User: The target is a ricin B lectin domain-containing protein from the fungus Suillus, and the sequence may be just one domain of it. The binder is a nanobody of 120 residues. Both are numbered sequentially along the chain shown, so these are not standard antibody numbers.
Target sequence: MARVKNQHTYTLRNCKGGTAMHLSGDDNYSISGFRPYDGSNQAWIFQQRDCDQNGWFIKSSRSGKYLGIEGNPKNGALVVVVSKPFKWDVKDSNVNGAKGVRILVYGTNFSLDLDYGKSANHTKIILWESGNNANQIWAPTERVSIKDQHTYSLKNCRRGTAVDLSGNDSYSIIGFTPYDGPNQGVIYHSVADRLCVD
Starting binder sequence: EVQLVESGGGLVQAGGSLRLSCAASGFTFSDWDKTWYRQAPGKEREWVAAILTDGSTQYADSVKGRFTISRDNSKNTVYLQMNSLKPEDTAVYYCNVNRNDDDFPRERYWGQGTQVTVSS

Here is the predicted structure of the unmutated complex.
Amino acid sequence: MARVKNQHTYTLRNCKGGTAMHLSGDDNYSISGFRPYDGSNQAWIFQQRDCDQNGWFIKSSRSGKYLGIEGNPKNGALVVVVSKPFKWDVKDSNVNGAKGVRILVYGTNFSLDLDYGKSANHTKIILWESGNNANQIWAPTERVSIKDQHTYSLKNCRRGTAVDLSGNDSYSIIGFTPYDGPNQGVIYHSVADRLCVD
Amino acid sequence: EVQLVESGGGLVQAGGSLRLSCAASGFTFSDWDKTWYRQAPGKEREWVAAILTDGSTQYADSVKGRFTISRDNSKNTVYLQMNSLKPEDTAVYYCNVNRNDDDFPRERYWGQGTQVTVSS
């Protein structure tokens, strides 16, 4: 059973090298290990589709593109982002006490592999046949984010009052006693690059 | 010296079956994962099937339900049973053993290959 949940976002830290799976800001294409930080380049959205309950799609929070590969699955194939959904198998794994997930190309034994488990920034992430080495195990840490097109209530932390659309003029914003009604429902609409999940 | 010797290849009609064998020596057979690859003319070598040290198996989608990988640790031999063969299965089939842990990082050995030809 996979540790990750559908439509949840994670940072993926390599259990040997300690770096995070990182989309390069320079080319918006290359995937490498990079020191962990709270940026969208290291935030990965895990998605399952109803017709494909055993497969996962892994999308960059930064670019909206999917984790995939160059060419056919083989040892040394580069891991990159691609425009079309690319299917992965995600399995709970424990390699030499390193607990996390193994992420394989669906239908194969090729795992996401931090090259030799090196901790240096820009260490490439490639496919390699699954083995007993923690450089192929990734520890997910969930990221919480404010989701586009979701409704939230906003409350003043000091007073406990909610943000309220005034019933008097349907225009003014006031503080009011919390209640479950449309005057206190706020739909958050994010624009690109205005809100980072950190 | 590590040696992997494939056998069992040949010419077979579509719909037929073949059983490939790979006899191994020169290493602790049970400690290594066993894998079959294939390479058609003019194409890159592709992964076909694996049997891991714990006995679990995995197959490429193109061969699932038709091919079965197995091993006999007492004979240091890995097998590939190929059923319902199609012309697109025509390739040189390679036996591979691999181990990837702290003691043996990315160690692998290849056999010489055995030709499989499936006629229509």
Where on the target does the binder sit?

Reply: On a polar, charged surface of strands and loops. In the starting model, the binder's Arg106 forms salt bridges with the target's Asp113 and Asp115 and lies against Tyr116 and Trp128. Asp102 pairs with Lys16, Arg108 with Glu129. Tyr37 hydrogen-bonds to Glu129, Asn100 to Asn133, and Trp47 to Asn109. Every structure and every verdict on binding here comes out of a model; none has been measured.

User: The first step pairs two CDR2 substitutions, Q58A and Y59L. Gln58 rests on the target's Asn109, and Tyr59 only skims Gly107. Before I put the pair on the order sheet, tell me: is it expected to hurt binding?

Reply: No, it is predicted to help, so both substitutions join the parent sequence. The contacts don't explain why: Ala58 merely grazes Asn109, Leu59 stays at the edge of Gly107, and Trp47 loses its hydrogen bond to Asn109.

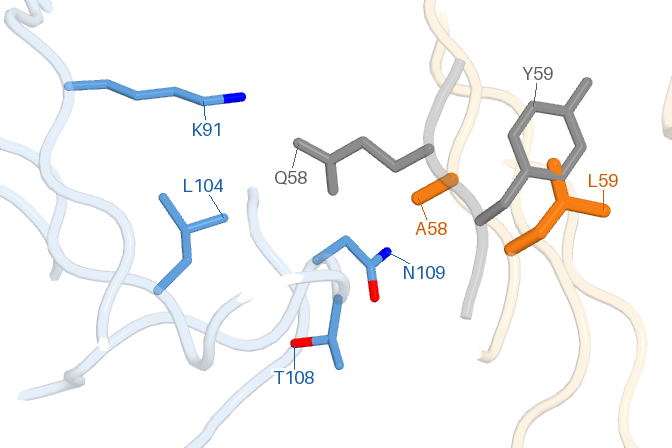
Q58A and Y59L, with the old side chains gray, the new ones orange and the target's Lys91, Leu104, Thr108 and Asn109 blue. Each close-up shows one of several predicted models, with close polar atoms joined by dashes; the discussion ignores those that don't recur across predictions.

User: Next, D33S in CDR1 with R106K in CDR3. Asp33 sits near the target's Ser130, and Arg106 holds Asp113 and Asp115. Does the binder bind better with this pair, by prediction?

Reply: No, far worse, so the parent sequence stays. The model finds no dependable placement, which leaves no new contacts to read. Lysine keeps the positive charge, so if R106K contributes, charge alone may not replace arginine here; D33S could also be responsible.

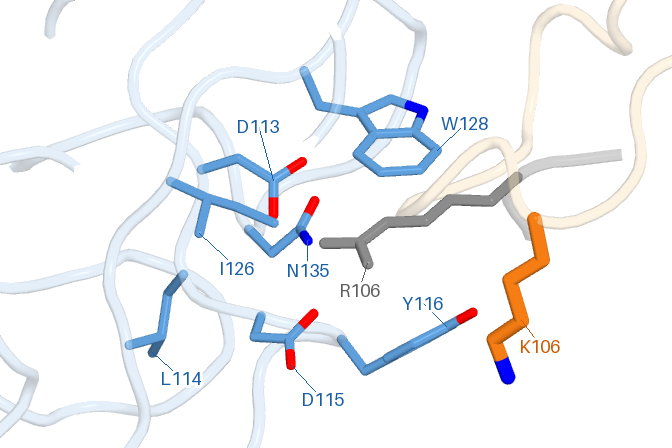
R106K modelled onto the parent's pose, near the target's Asp113, Asp115, Tyr116 and Trp128.

User: Now three CDR3 substitutions: N98Q, R106M and R108M. Asn98 brushes the target's Glu129, Arg106 has its two aspartates, and Arg108 now only approaches Asn75 and Glu129. Could they give a tighter predicted hold?

Reply: No, a much looser one, and all three are dropped. The predicted complex is too uncertain to show what the new side chains touch. A plausible factor is that methionine has no charge to offer Asp113 and Asp115, though the step can't separate the three changes.

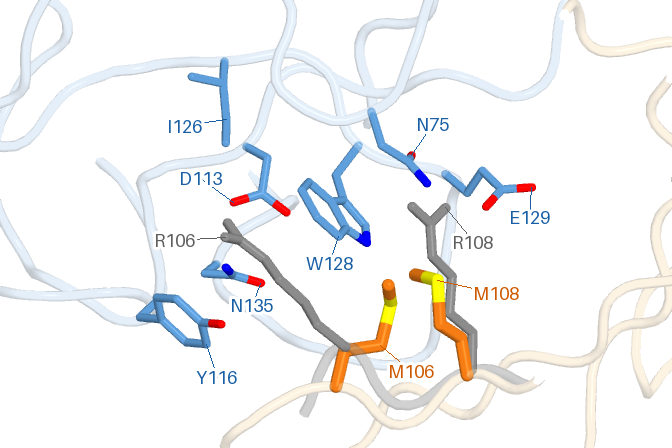
R106M and R108M modelled onto the parent's pose, near the target's Asp113, Trp128 and Glu129.

User: Explain what N98R with R106I is predicted to do. The old residues are the same: Asn98 beside the target's Glu129, Arg106 on the aspartates.

Reply: It impairs predicted binding severely, and the parent sequence is unchanged. Again no reliable pose emerges. N98R brings a positive charge near Glu129, but R106I takes one away from Asp113 and Asp115, and that loss may weigh more.

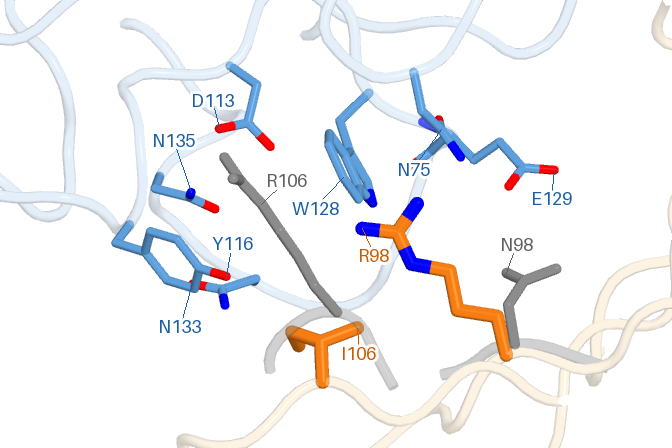
N98R and R106I modelled onto the parent's pose, near the target's Asp113, Tyr116, Trp128 and Glu129.

User: Assume D102M and R106L were introduced. Asp102 forms a salt bridge with the target's Lys16, and Arg106 those with Asp113 and Asp115. Is binding predicted to drop?

Reply: Yes, by a wide margin, so neither is kept. The model can't place the variant with confidence. Both substitutions swap a charged side chain for a neutral one opposite its partner, which likely costs the salt bridges at both places.

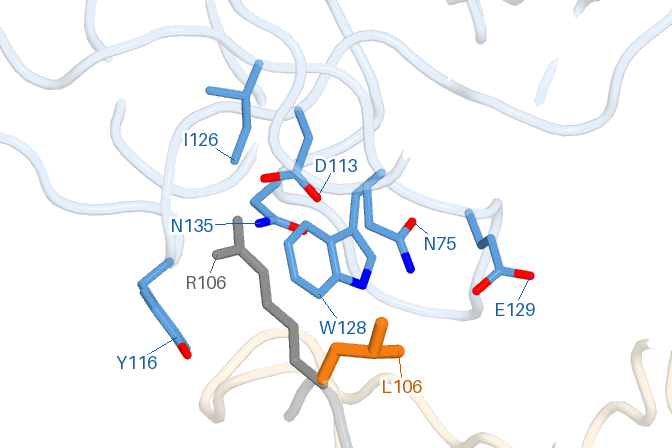
R106L modelled onto the parent's pose, near the target's Asp113, Tyr116, Trp128 and Glu129.

User: The next step combines L52Y and A58R in CDR2 with R108S in CDR3. Leu52 and Ala58 just reach the target's Asn109, and Arg108 lies loosely near Asn75 and Glu129. Is this expected to hurt binding?

Reply: No, it is predicted to help greatly, and all three enter the parent sequence. The binder shifts on the target. Arg58 forms a salt bridge with Asp89, hydrogen-bonds to the backbone of Thr108 and lies along Lys91 and Leu104. Tyr52 hydrogen-bonds to Asn109 and rests on Arg102, while Ser108 has no steady contact. In the new pose, Asp33 pairs with Arg102 and hydrogen-bonds to Gly131's backbone, and Asp31's backbone bonds to Asn132. Arginine's charge suits Asp89, but no single substitution can claim the gain.

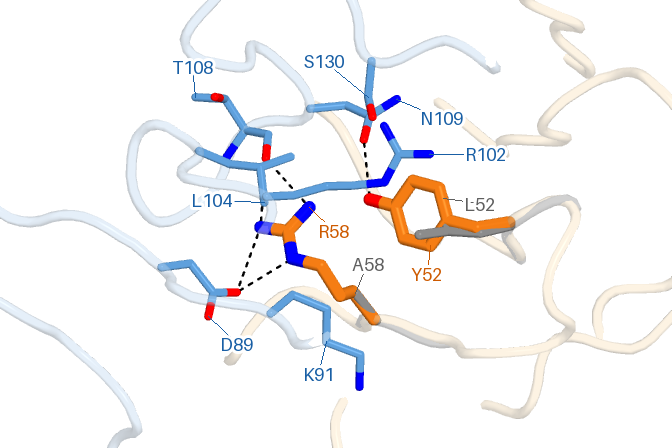
L52Y and A58R in the new pose with the old binder laid over it, near the target's Asp89, Arg102, Thr108 and Asn109.

User: On that parent, D33T, D54F and R106F. Asp33 now pairs with the target's Arg102, Asp54 hydrogen-bonds to Asn94's backbone, and Arg106 still holds its aspartates. Does the binder bind better in the model?

Reply: No, far worse, and the parent sequence stands. There is no trustworthy pose to inspect. All three substitutions remove a charge from a spot where the parent uses it or its polarity, so lost pairing is a likely cause, with the shares unknown.

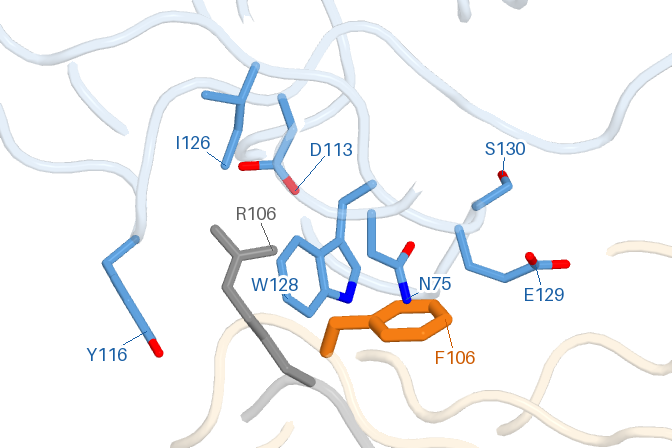
R106F modelled onto the parent's pose, near the target's Asp113, Tyr116, Trp128 and Glu129.

User: Then D33Y with Y52N. Asp33 is paired with the target's Arg102, which Tyr52 also covers while bonding to Asn109. Could this tighten the predicted hold?

Reply: No, the hold becomes far looser, and both are rejected. Tyr33 does hydrogen-bond to Asn109 and lies on Ser130 and Gly131, but Asn52 only skims Ser93, Val95 and Arg102. Thr57's backbone bond to Lys91 also goes. Arg102 has lost its acidic partner, which probably matters.

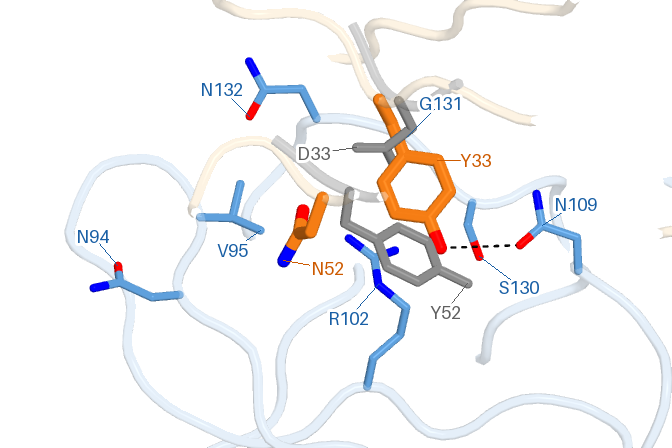
D33Y and Y52N near the target's Arg102, Asn109, Ser130 and Gly131.

User: Explain the predicted effect of A50E, D54L and D101E together. Ala50 sits by the target's Asn109, Asp54 bonds to Asn94's backbone, and Asp101 lies near Asn132 and Asn133.

Reply: They impair predicted binding badly, so the parent sequence is retained. The model offers no firm pose. Leucine can't make the side-chain hydrogen bond that Asp54 makes, a possible contributor; the effects of the two glutamates can't be told apart from it.

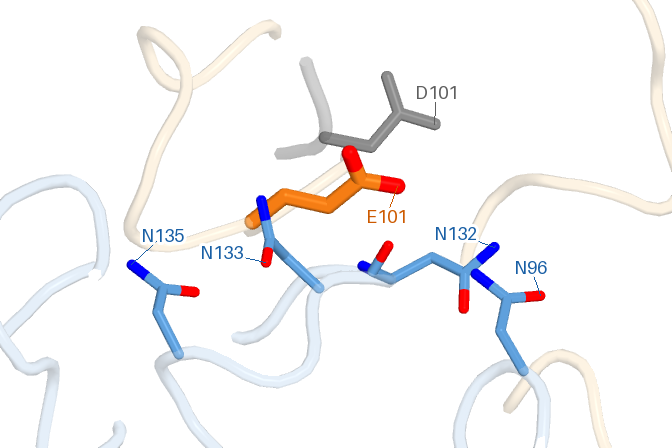
D101E modelled onto the parent's pose, near the target's Asn132, Asn133 and Asn135.

User: Assume T57Q and R106Y were introduced. Thr57 bonds through its backbone to the target's Lys91, and Arg106 grips Asp113 and Asp115. Is binding predicted to drop?

Reply: Yes, steeply, and neither is carried forward. The new contacts can't be read with any confidence. Tyrosine is aromatic and polar but lacks arginine's positive charge, which may leave the two aspartates unpaired.

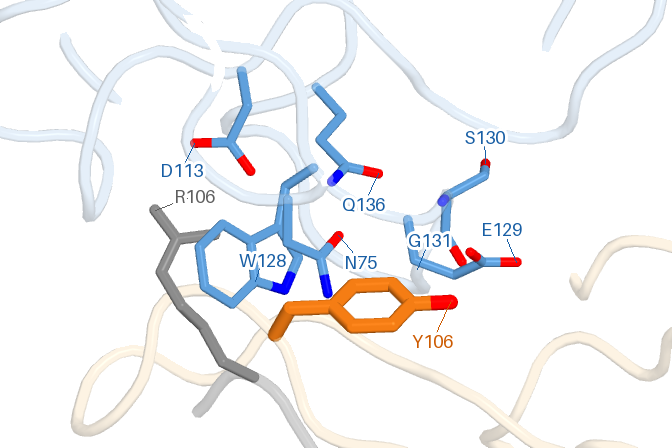
R106Y modelled onto the parent's pose, near the target's Asp113, Trp128 and Glu129.

User: Next, Y52L, R58L and S108E. Tyr52 touches the target's Arg102 and Asn109, Arg58 pairs with Asp89, and Ser108 touches nothing steadily. Is this expected to hurt?

Reply: Yes, predicted binding suffers greatly, and the parent sequence remains. The pose shifts: Leu52 moves onto Ser130 and Gly131, and Leu58 keeps only Lys91. Glu108 hydrogen-bonds to Asn75 but sits close to Glu129, a like charge. Asp33 loses Arg102. Leucine's inability to pair with Asp89 is one likely cost among several.

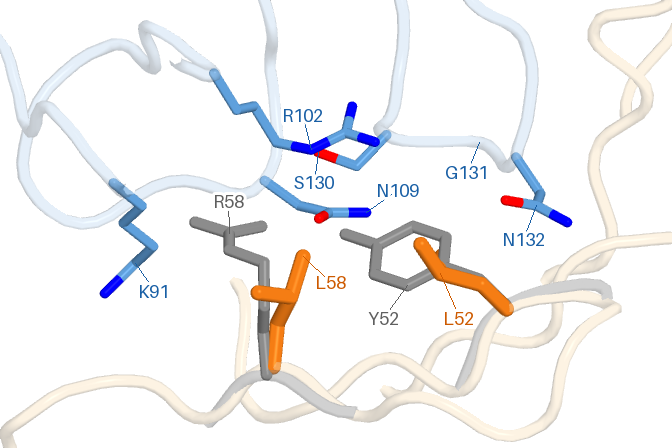
Y52L and R58L in the new pose with the old binder laid over it, near the target's Lys91, Arg102, Asn109 and Ser130.

User: What of Y52S with N96L? Tyr52 has the same contacts as before, and Asn96 just reaches the target's Glu129. Does the model favor the pair?

Reply: No, it rates the pair far worse, so both are discarded. Ser52 makes no steady contact, while Leu96 settles against Glu129. Asp33's contacts with Arg102 and Gly131 vanish, as does Asp31's bond to Asn132. Serine is probably too small to cover what tyrosine covered.

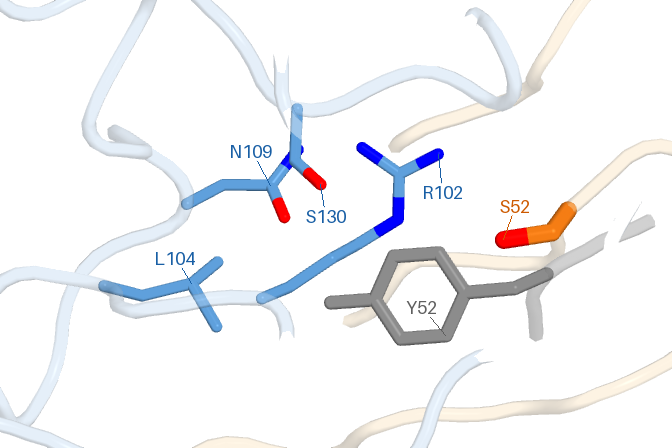
Y52S near the target's Arg102, Leu104, Asn109 and Ser130.

User: Could D33N with R58D give a tighter predicted hold? Asp33 pairs with the target's Arg102, and Arg58 with Asp89.

Reply: No, a far looser one; the parent sequence is kept. No pose is reliable enough to describe. R58D would set a negative charge where the parent meets Asp89 with a positive one, so repulsion is a reasonable suspicion, while D33N gives up the charge that pairs with Arg102.

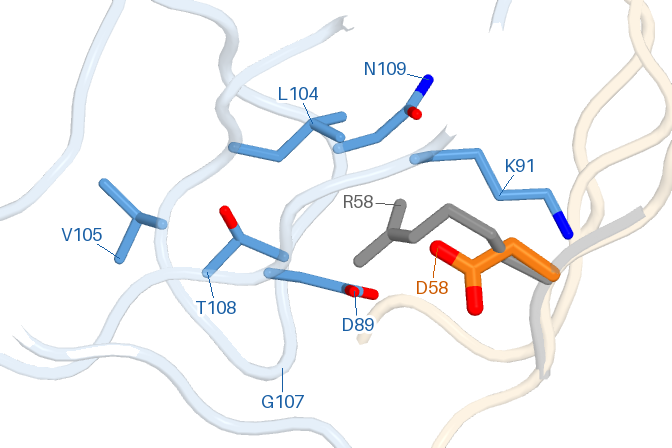
R58D modelled onto the parent's pose, near the target's Asp89, Lys91, Leu104 and Thr108.

User: Explain what L59Y with D101S is predicted to do. Leu59 has no steady contact, and Asp101 is only near the target's Asn132 and Asn133.

Reply: It enhances predicted binding, and both substitutions join the parent sequence. The contacts barely change: Tyr59 still touches nothing steadily, and Ser101 stays near the same two asparagines. The reason remains open.

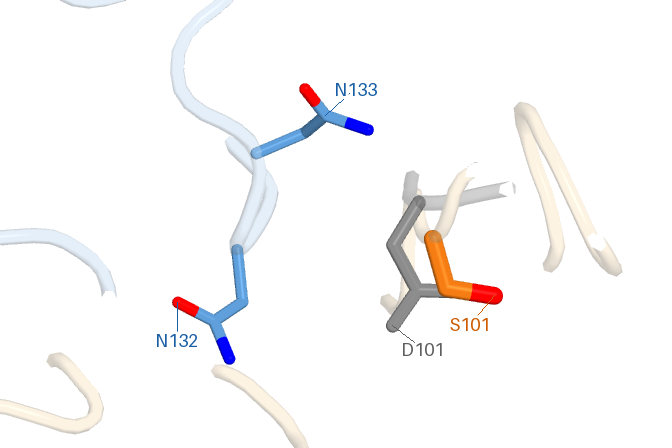
D101S near the target's Asn132 and Asn133.

User: Now assume R58G and R106H. Arg58 holds the target's Asp89, and Arg106 holds Asp113 and Asp115. Is binding predicted to drop?

Reply: Yes, very sharply, and neither is adopted. His106 still hydrogen-bonds to both aspartates and lies against Tyr116 and Trp128, but Gly58 touches nothing steadily. The pose shifts, and Asp33 loses Arg102. With no side chain to reach Asp89, glycine may account for much of this.

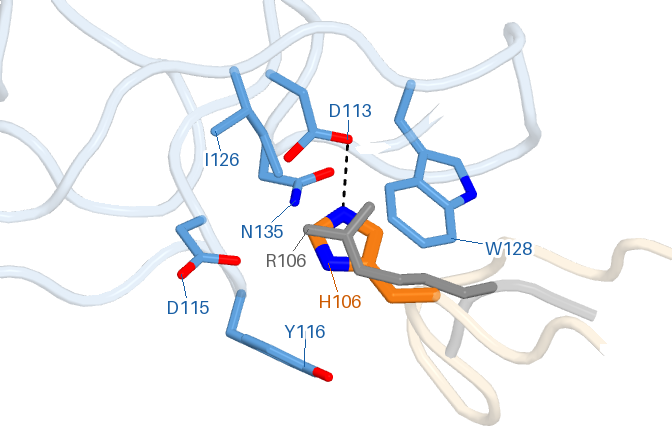
R106H near the target's Asp113, Asp115, Tyr116 and Trp128.

User: And A50Y with R58A? Ala50 sits by the target's Asn109, and Arg58 is on Asp89 again. Is that expected to hurt?

Reply: Yes, predicted binding suffers heavily, so the parent sequence holds. The model has no settled pose. Alanine can't pair with Asp89, and the much larger Tyr50 may not fit; the step doesn't say which matters more.

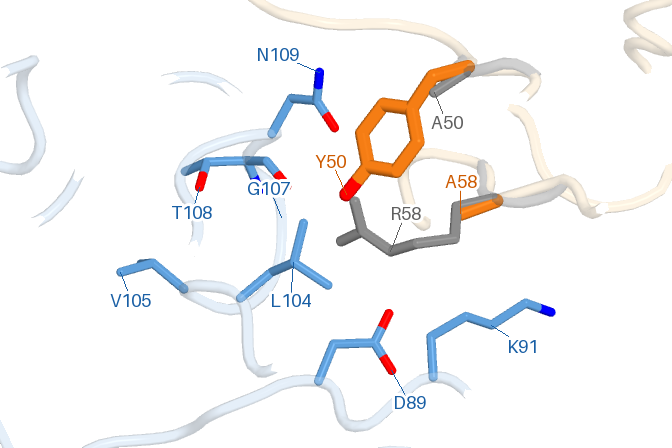
A50Y and R58A modelled onto the parent's pose, near the target's Asp89, Lys91, Thr108 and Asn109.

User: Next, T57W with R106V. Thr57's backbone bonds to the target's Lys91, and Arg106 has its usual aspartates. Does the binder do better in the model?

Reply: No, far worse, and both are refused. The placement is again too uncertain for contacts to be listed. Valine is short and uncharged, so it probably can't replace arginine beside Asp113 and Asp115; the bulk of Trp57 may add to the damage.

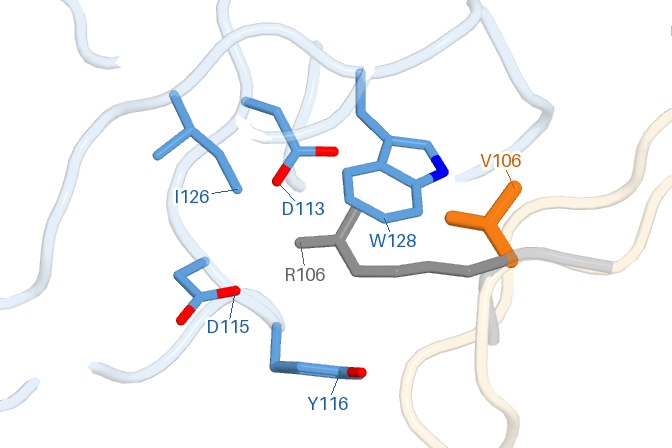
R106V modelled onto the parent's pose, near the target's Asp113, Asp115, Tyr116 and Trp128.

User: Which design comes out best overall?

Reply: The parent sequence left by the step with L59Y and D101S. It differs from the start by L52Y, Q58R, D101S and R108S, with residue 59 back to its original tyrosine, and is predicted to bind far better than the start.
Final binder sequence: EVQLVESGGGLVQAGGSLRLSCAASGFTFSDWDKTWYRQAPGKEREWVAAIYTDGSTRYADSVKGRFTISRDNSKNTVYLQMNSLKPEDTAVYYCNVNRNSDDFPRESYWGQGTQVTVSS

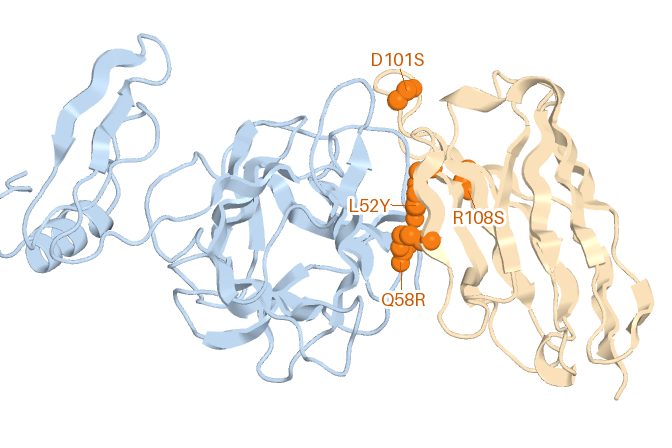
The whole final complex, target pale blue and binder pale orange, with the side chains that differ from the start as orange spheres.

User: So what does this target want from a binder?

Reply: The predictions favor charges matched to its surface. At 106 they favor arginine, facing Asp113 and Asp115 beside Tyr116 and Trp128. Eight replacements all fell far behind, lysine and histidine included, though always alongside other changes. At 58 they favor arginine for Asp89; leucine, aspartate, glycine and alanine all fared worse in that pose, again in combinations.

Acidic side chains suit 33, opposite Arg102, and 102, opposite Lys16. Asp54 bonds to Asn94's backbone, and both steps that replaced it failed. At 52, tyrosine spans Arg102 and Asn109 better than asparagine, leucine or serine appear to. Thr57 is best left alone, as is the small Ala50.

Position 108 tolerates serine, but glutamate there sits near Glu129. Serine at 101 came with a gain that the contacts don't explain, and position 59 teaches little. What to avoid, on these predictions, is stripping charge from 33, 58, 102 or 106, or placing a negative charge near Asp89 or Glu129.